# Side chains at the interface of a minibinder and a CheX-like protein

A tyrosine on one of the target's helices was the landmark of this site, touched by side chains from two helices of the starting binder. The target was a chemotaxis phosphatase CheX-like domain-containing protein from Pseudomonadota, and the binder was a 72-residue minibinder.

Target sequence: MLSQSAKDGFELLLTQSLKSSLAPSGVEAQISTPPDMSDFPEKQMVVLTVSSYLFRLMVMFYFTPNAATRNHFARLNNIDEAEMSEQSFMDAIAESGNLCCGILNRDLGNFFPHIGMSTPNVIDKNCAAYLQKLNCQHVRHFAVDMDGSPRFHVSLCVSAYADIDFSVSAEELGSDTGELELF

Starting binder: GKNDVELLKELAFEIAREVKGGELTKEEEKAINVLIAAMNATAAEKKKQSTPEEYREYVKKEVEEFLKFVAQ

Co-folded model of the target and the binder:
């Protein structure tokens, strides 16, 4: 069973991880929570899981391989956009997912033992129609807005295999700020 | 060489076609892709602890159960 405190904690930690992984240096990210994904225009998603024997977090990073997205990832990685191959572009998207989920994994390590993370899995966004069949107790959607970048969308699915209850304290919020240099 | 998730995808789709006895519909393909994404880390660990035959049976059980559940 998944407590409200745990739901809020997973959302908060993911929100902080998104800001740290998607925002170029000196750019603030604003995150909002759309009620569903019906208006998400992206065609593909990178999927990662962060899991243990107690729970599975499934994080879906939606994207469209277009010029605006390419420009964003070139800036994020200090790469000349003209020199960014299609493979380098796809790698940059996947690496942002790895960074986001790596931060999330580390932060959750303060509360749970033995957490693992998957490699990125790229699939069509239309596959997300089957998320409800995965027995997710908590589903949330996020929109990430940054000046000079297209809007990015993300979904979180939480599956609990045991009773999950934890709280993110004000102390953890300060610690999250101090962890930016670890990545 | 193919990485572990690519090998899992190939195996899962092969098993799904075998279980169905034919080609998968587009909807069944979408369902299998979601299952693979969800099981990726667990499957990698299971592979390390299993013979090839045990691993195939693990994947088969997951695919059969998920396709049955999706069909409901």
């Amino acid at each position: 069973m998944l407590s409200q405190s745990a739901k809020d904690g997973f959302e908060l930690l993911l929100t902080q991880s998104l800001k740290s992984s998607l925002a170029p240096s000196g750019v603030e990210a604003q995150i909002s929570t759309p009620p569903d994904m019906s208006d998400f225009p992206e065609k593909q998603m990178v999927v990662l899981t962060v899991s243990s024997y107690l729970f599975r977090l499934m994080v879906m990073f939606y994207f469209t391989p277009n010029a605006a997205t390419r420009n964003h990832f070139a800036r994020l990685n200090n790469i000349d956009e003209a020199e960014m191959s299609e493979q380098s572009f796809m790698d940059a998207i996947a690496e942002s997912g790895n960074l986001c989920c790596g931060i999330l994994n580390r932060d959750l390590g303060n509360f749970f033992p033995h957490i693992g993370m998957s490699t990125p899995n790229v699939i069509d966004k239309n596959c997300a129609a089957y998320l409800q069949k995965l027995n997710c107790q908590h589903v949330r959607h996020f929109a990430v807005d940054m000046d000079g970048s297209p809007r990015f969308h993300v979904s979180l699915c939480v599956s609990a295999y045991a009773d999950i209850d934890f709280s993110v304290s004000a102390e953890e919020l300060g610690s999250d700020t101090g962890e930016l240099e670890l990545f | 060489g193919k990485n572990d998730v690519e090998l899992l995808k190939e195996l899962a789709f092969e098993i799904a076609r075998e279980v169905k006895g034919g080609e998968l519909t587009k909807e069944e393909e979408k369902a299998i892709n979601v299952l693979i994404a969800a099981m990726n880390a667990t499957a990698a660990e299971k592979k390390k602890q299993s013979t090839p035959e045990e691993y195939r049976e693990y994947v088969k059980k997951e695919v059969e159960e998920f396709l049955k559940f999706v069909a409901q």

All the complexes were modeled, and the binding outcomes drawn from them were predictions, not measurements. Each candidate carried one replacement in the binder and was compared with the baseline, the best design up to that point.

## Ala38→Arg

Ala38, on the binder's second helix, rested against the target's Met58 and Leu134. Arginine here was predicted to weaken binding. The candidate could not be placed on the target with confidence, so a mismatch between a long, charged side chain and nonpolar neighbors was only a guess.

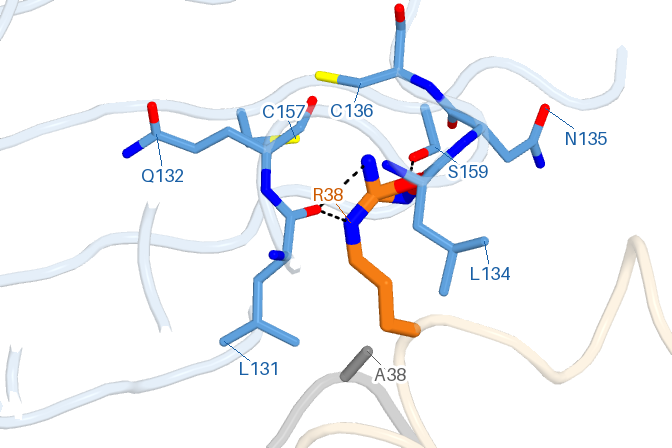
Ala38→Arg, with the old side chain gray, the new one orange, and target residues including Leu131, Gln132 and Leu134 blue. In every panel, a dashed line is a polar contact in that particular model; the description keeps to bonds found in a majority of the models.

## Ala38→Thr

Threonine offered a smaller change beside the same target pair, Met58 and Leu134. Predicted binding was essentially unchanged, and alanine stayed. Threonine kept both contacts, reached the target's Leu131 and made a backbone hydrogen bond to its Arg56, but the binder sat differently, so these were not simple additions to the old interface.

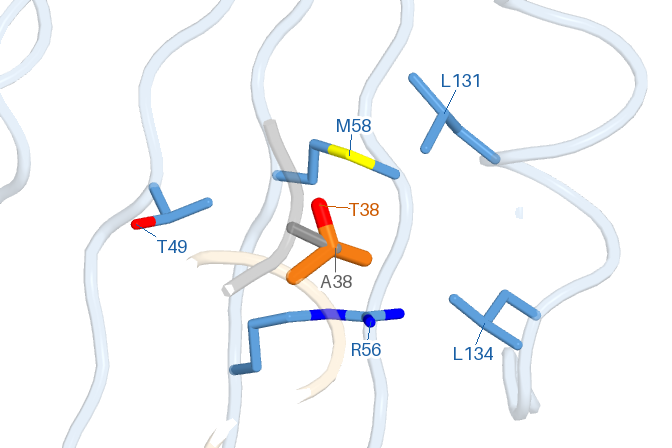
Ala38→Thr with the target's Arg56, Met58, Leu131 and Leu134.

## Phe66→Trp

On the binder's third helix, Phe66 lay against the target's Lys133 and Leu134. Tryptophan left predicted binding about the same and was not kept. The larger ring found no new partners, while the binder's Asn40 lost one hydrogen bond to the target's Thr119.

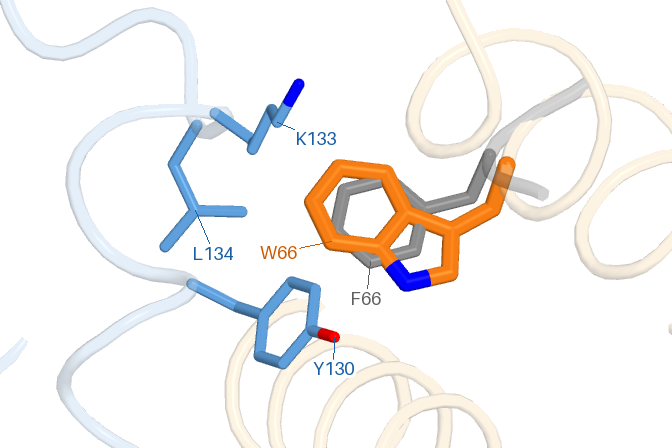
Phe66→Trp beside the target's Tyr130, Lys133 and Leu134.

## Ala41→His

Back on the second helix, Ala41 touched only Ser118, in a target loop. Histidine was predicted to strengthen binding, and this candidate became the baseline. The ring spanned the target's Gly116, Met117 and Ser118, probably covering surface that a methyl group could not reach.

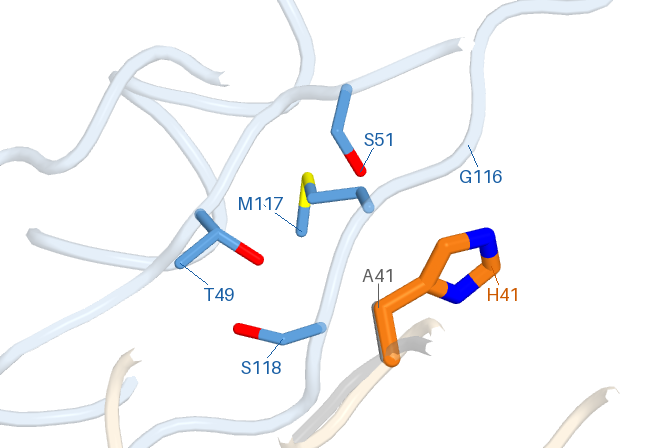
Ala41→His with target residues including Gly116, Met117 and Ser118.

## Ala31→Asp

The binder's Ala31, also on the second helix, sat directly against the target's landmark, Tyr130. With aspartate, predicted binding was greatly reduced. The binder adopted another pose, in which Asp31 met the target's Ile123 instead. Burying a carboxylate against an aromatic ring was presumably too costly.

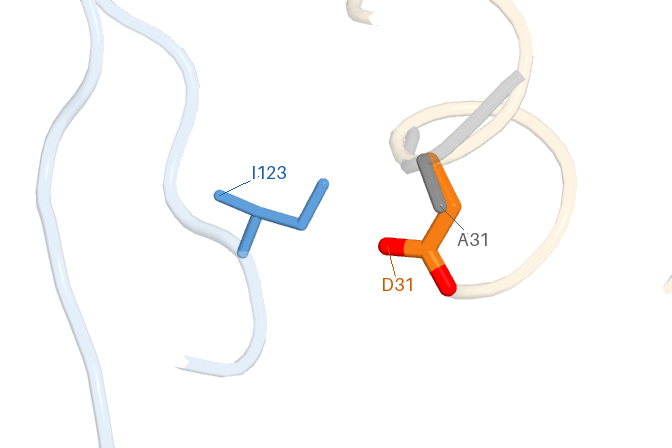
Ala31→Asp near the target's Ile123, with the old binder laid onto the new pose.

## Lys30→Tyr

Next door in the binder, Lys30 ran along the target's Asn126, Cys127 and Tyr130. The tyrosine candidate was expected to be a stronger binder and took over as the baseline. Tyr30 kept those partners, added the target's Asp124 and hydrogen-bonded to its Asn126. A broad ring with a polar tip apparently suited this partly polar patch, even though the binder's Glu27 lost a hydrogen bond to Tyr130.

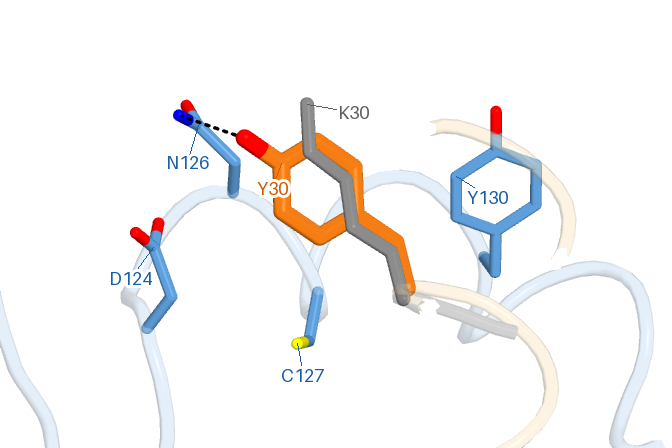
Lys30→Tyr with the target's Asp124, Asn126, Cys127 and Tyr130.

## Ala31→Phe

This replacement put an aromatic ring where the binder's Ala31 met the target's Tyr130. It was predicted to weaken binding sharply. Phe31 still touched the tyrosine, and the binder's Val34 gained the target's Leu131, but Ala37 and Ala38 lost contact with the target's strands. The bulk may have propped the helix away. Together with aspartate, this suggested room for only a small side chain.

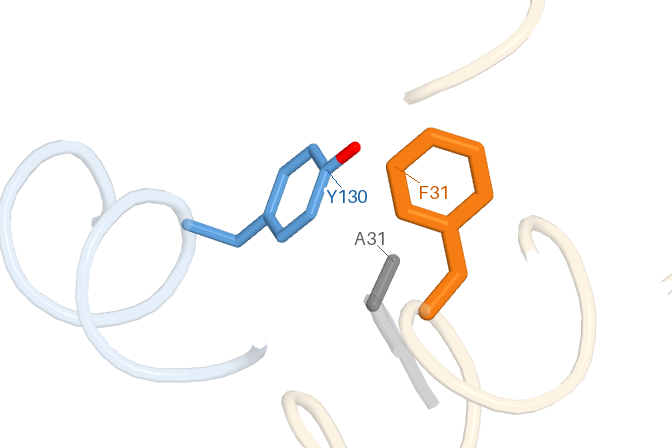
Ala31→Phe beside the target's Tyr130.

## Val34→Leu

Val34, midway along the binder's second helix, contacted the target's Cys127, Tyr130 and Leu134. Predicted binding was improved with leucine, which joined His41 and Tyr30 in the baseline. Leu34 held those contacts and extended to the target's Met58 and Leu131, likely filling a hydrophobic hollow more completely. Meanwhile, the binder's Phe69 traded its packing against the target's Lys133 for a backbone hydrogen bond.

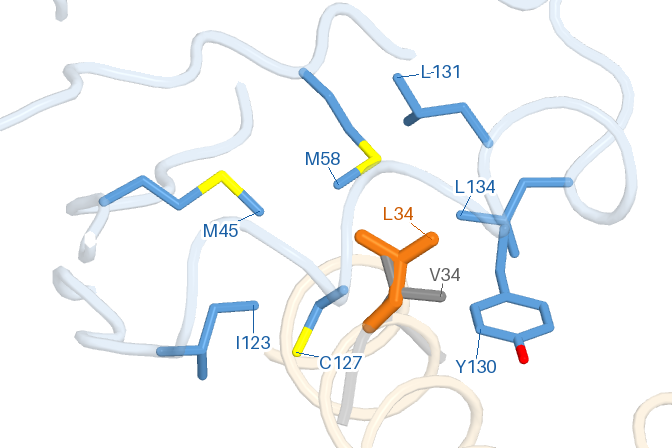
Val34→Leu among target residues including Met58, Cys127, Tyr130, Leu131 and Leu134.

## Ala37→Ser

One turn along, the binder's Ala37 faced Val47 and Asn121 on the target's strands. Serine made no appreciable difference to predicted binding, so alanine remained. Ser37 still touched Val47 and hydrogen-bonded to Asn121. Elsewhere, the binder's Val5 and Phe69 gained contacts while its Ala38 lost the target's Met58, and these changes may have canceled.

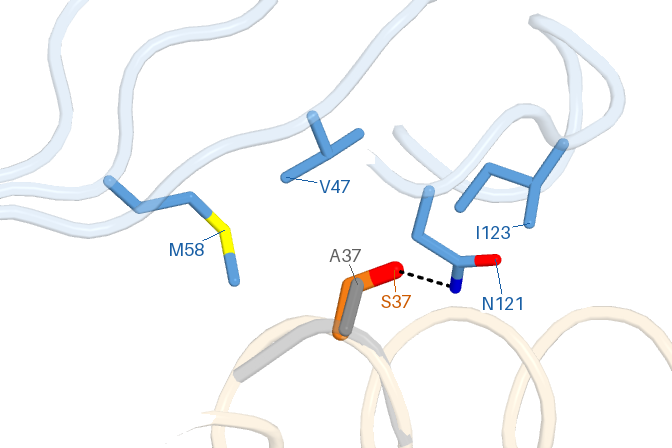
Ala37→Ser with the target's Val47, Met58, Asn121 and Ile123.

## Phe69→Trp

Phe69, near the end of the binder's third helix, engaged the target's Lys133 through a backbone hydrogen bond. With tryptophan, predicted binding held about level, and the baseline stood. The same bond persisted, and the larger ring seemed to add nothing.

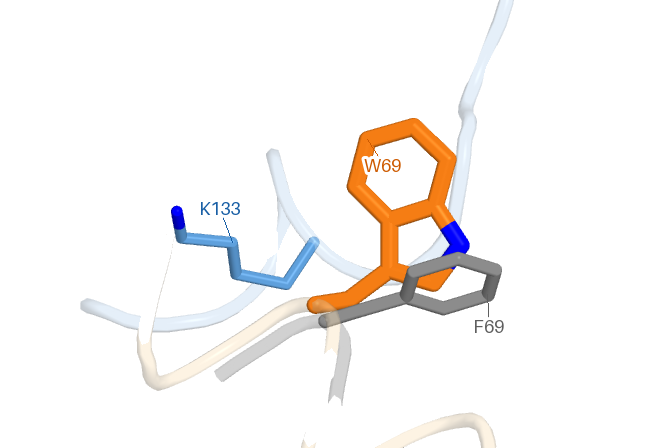
Phe69→Trp beside the target's Lys133.

## Glu27→Asp

Early in the binder's second helix, Glu27 by now only grazed the target's Tyr130. Shortening it to aspartate left predicted binding much as before, and glutamate was retained. Asp27 made equally marginal contact, as might be expected at the rim of an interface.

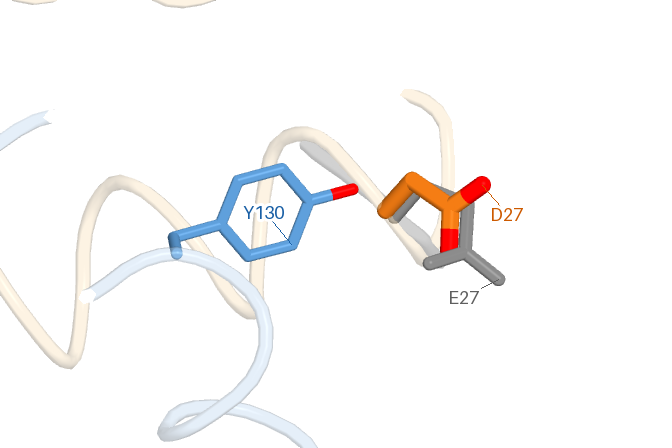
Glu27→Asp near the target's Tyr130.

## His41→Ser

The binder's His41 covered the target loop from Gly116 to Ser118. With serine in its place, the candidate was expected to be a weaker binder. Ser41 formed hydrogen bonds to the target's Thr49 and Ser51 but kept only Ser118 from the loop. Those bonds, made in competition with water, apparently did not repay the lost coverage.

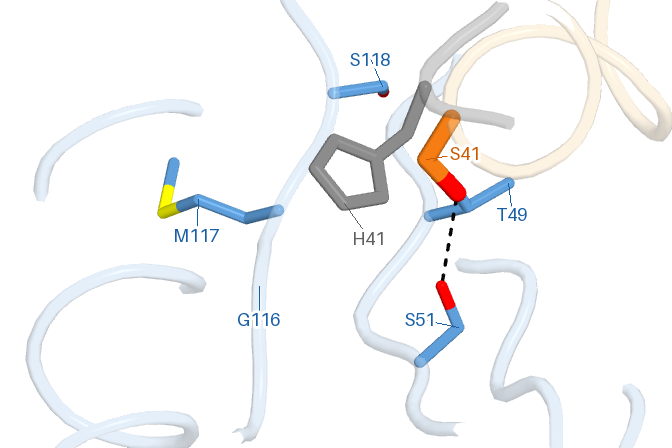
His41→Ser with the target's Thr49, Ser51, Gly116, Met117 and Ser118.

## Ile36→Gln

Ile36, on the binder's second helix, scarcely reached the target's Asn121. Glutamine reduced predicted binding. It hydrogen-bonded to Asn121, and the binder's Asn33 gained a contact with the target's Cys127, so the contacts did not explain the result.

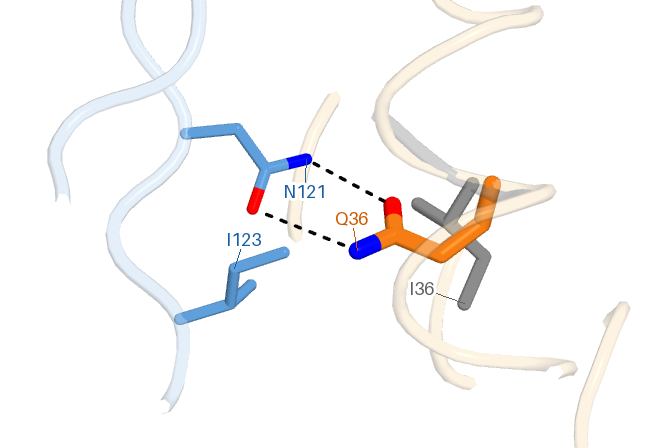
Ile36→Gln near the target's Asn121 and Ile123.

## Phe69→Tyr

Tyrosine added a hydroxyl to the binder's Phe69, whose link to the target was its backbone bond with Lys133. Predicted binding was effectively unchanged, and phenylalanine stayed. Tyr69 kept the bond and also leaned on the lysine. As with tryptophan, the choice of ring seemed to matter little.

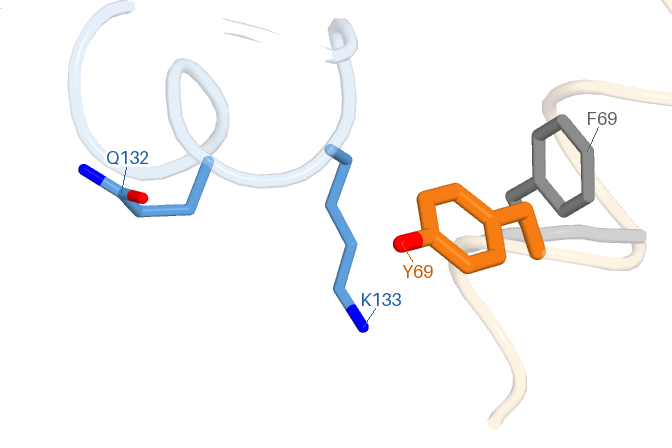
Phe69→Tyr with the target's Gln132 and Lys133.

## Glu27→Trp

Here a large aromatic group replaced the binder's Glu27, which just brushed the target's Tyr130. The candidate was expected to bind about as well as the baseline and was not carried forward. Trp27 lay against the target's Asn126 and Tyr130, with a backbone hydrogen bond to the latter. Extra contact at this edge appeared to be worth little.

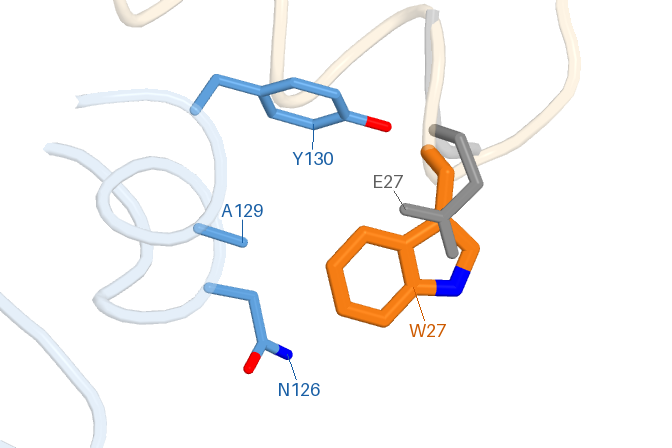
Glu27→Trp with the target's Asn126, Ala129 and Tyr130.

## Val70→Tyr

Val70, on the binder's third helix, touched the target's Tyr130 and Lys133. Tyrosine was predicted to weaken binding. It had the same partners, but the binder's neighboring Phe69 exchanged its backbone hydrogen bond to Lys133 for a packing contact. The larger side chain may have nudged the helix end out of position.

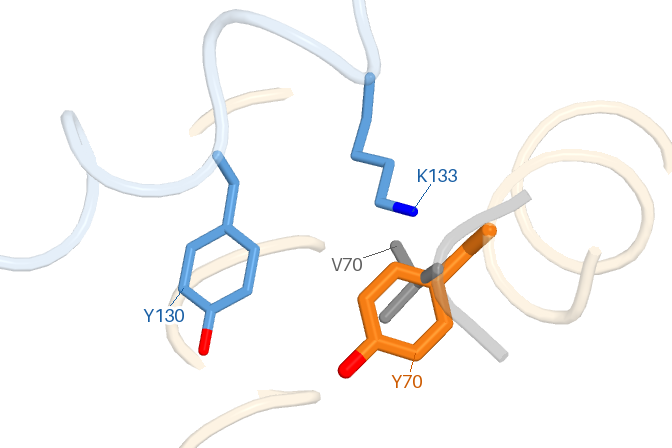
Val70→Tyr beside the target's Tyr130 and Lys133.

## Ala37→Met

Methionine put a long, flexible side chain where the binder's Ala37 met the target's Val47 and Asn121. Predicted binding was reduced. Met37 additionally reached the target's Met58 and Ile123, but the binder's Asn40 lost its hydrogen bonds to the target's Thr119, and His41 lost the target's Met117. Since serine had been tolerated, size was the likely problem, lifting the helix off the loop.

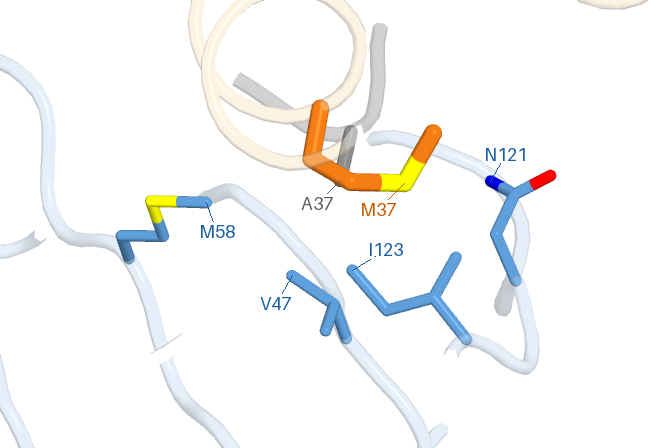
Ala37→Met with the target's Val47, Met58, Asn121 and Ile123.

## What the target wanted from a binder

The best design of the series carried Lys30→Tyr/Val34→Leu/Ala41→His and was expected to be a far stronger binder than the start, with a confidently modeled interface.

Final binder: GKNDVELLKELAFEIAREVKGGELTKEEEYAINLLIAAMNHTAAEKKKQSTPEEYREYVKKEVEEFLKFVAQ

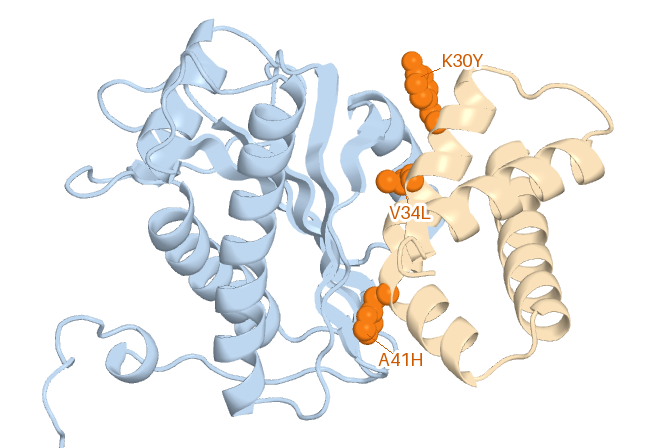
The final complex, with the target pale blue, the binder pale orange and the side chains of Lys30→Tyr/Val34→Leu/Ala41→His as orange spheres.

The binder's second helix carried most of the interface. The predictions favored tyrosine at position 30 beside the target's Asn126, leucine at 34 reaching toward its Met58 and Leu131, and histidine at 41 across its Gly116 to Ser118 loop. The binder's Asn40 supplied hydrogen bonds to the target's Thr119, while Phe66 and Val70 added nonpolar support from the third helix.

Between those anchors, the predictions favored small side chains: alanine at binder position 31 above all, alanine or serine at 37, and alanine at 38, where threonine was tolerated in a different pose. Positions 27 and 69 were indifferent to the replacements tried. The changes to avoid were aspartate or a bulky ring at 31, long side chains at 37 and 38, glutamine at 36, serine at 41 and tyrosine at 70. A new hydrogen bond or contact did not by itself improve predicted binding, and added bulk seemed to help only where the rest of the helix could stay seated.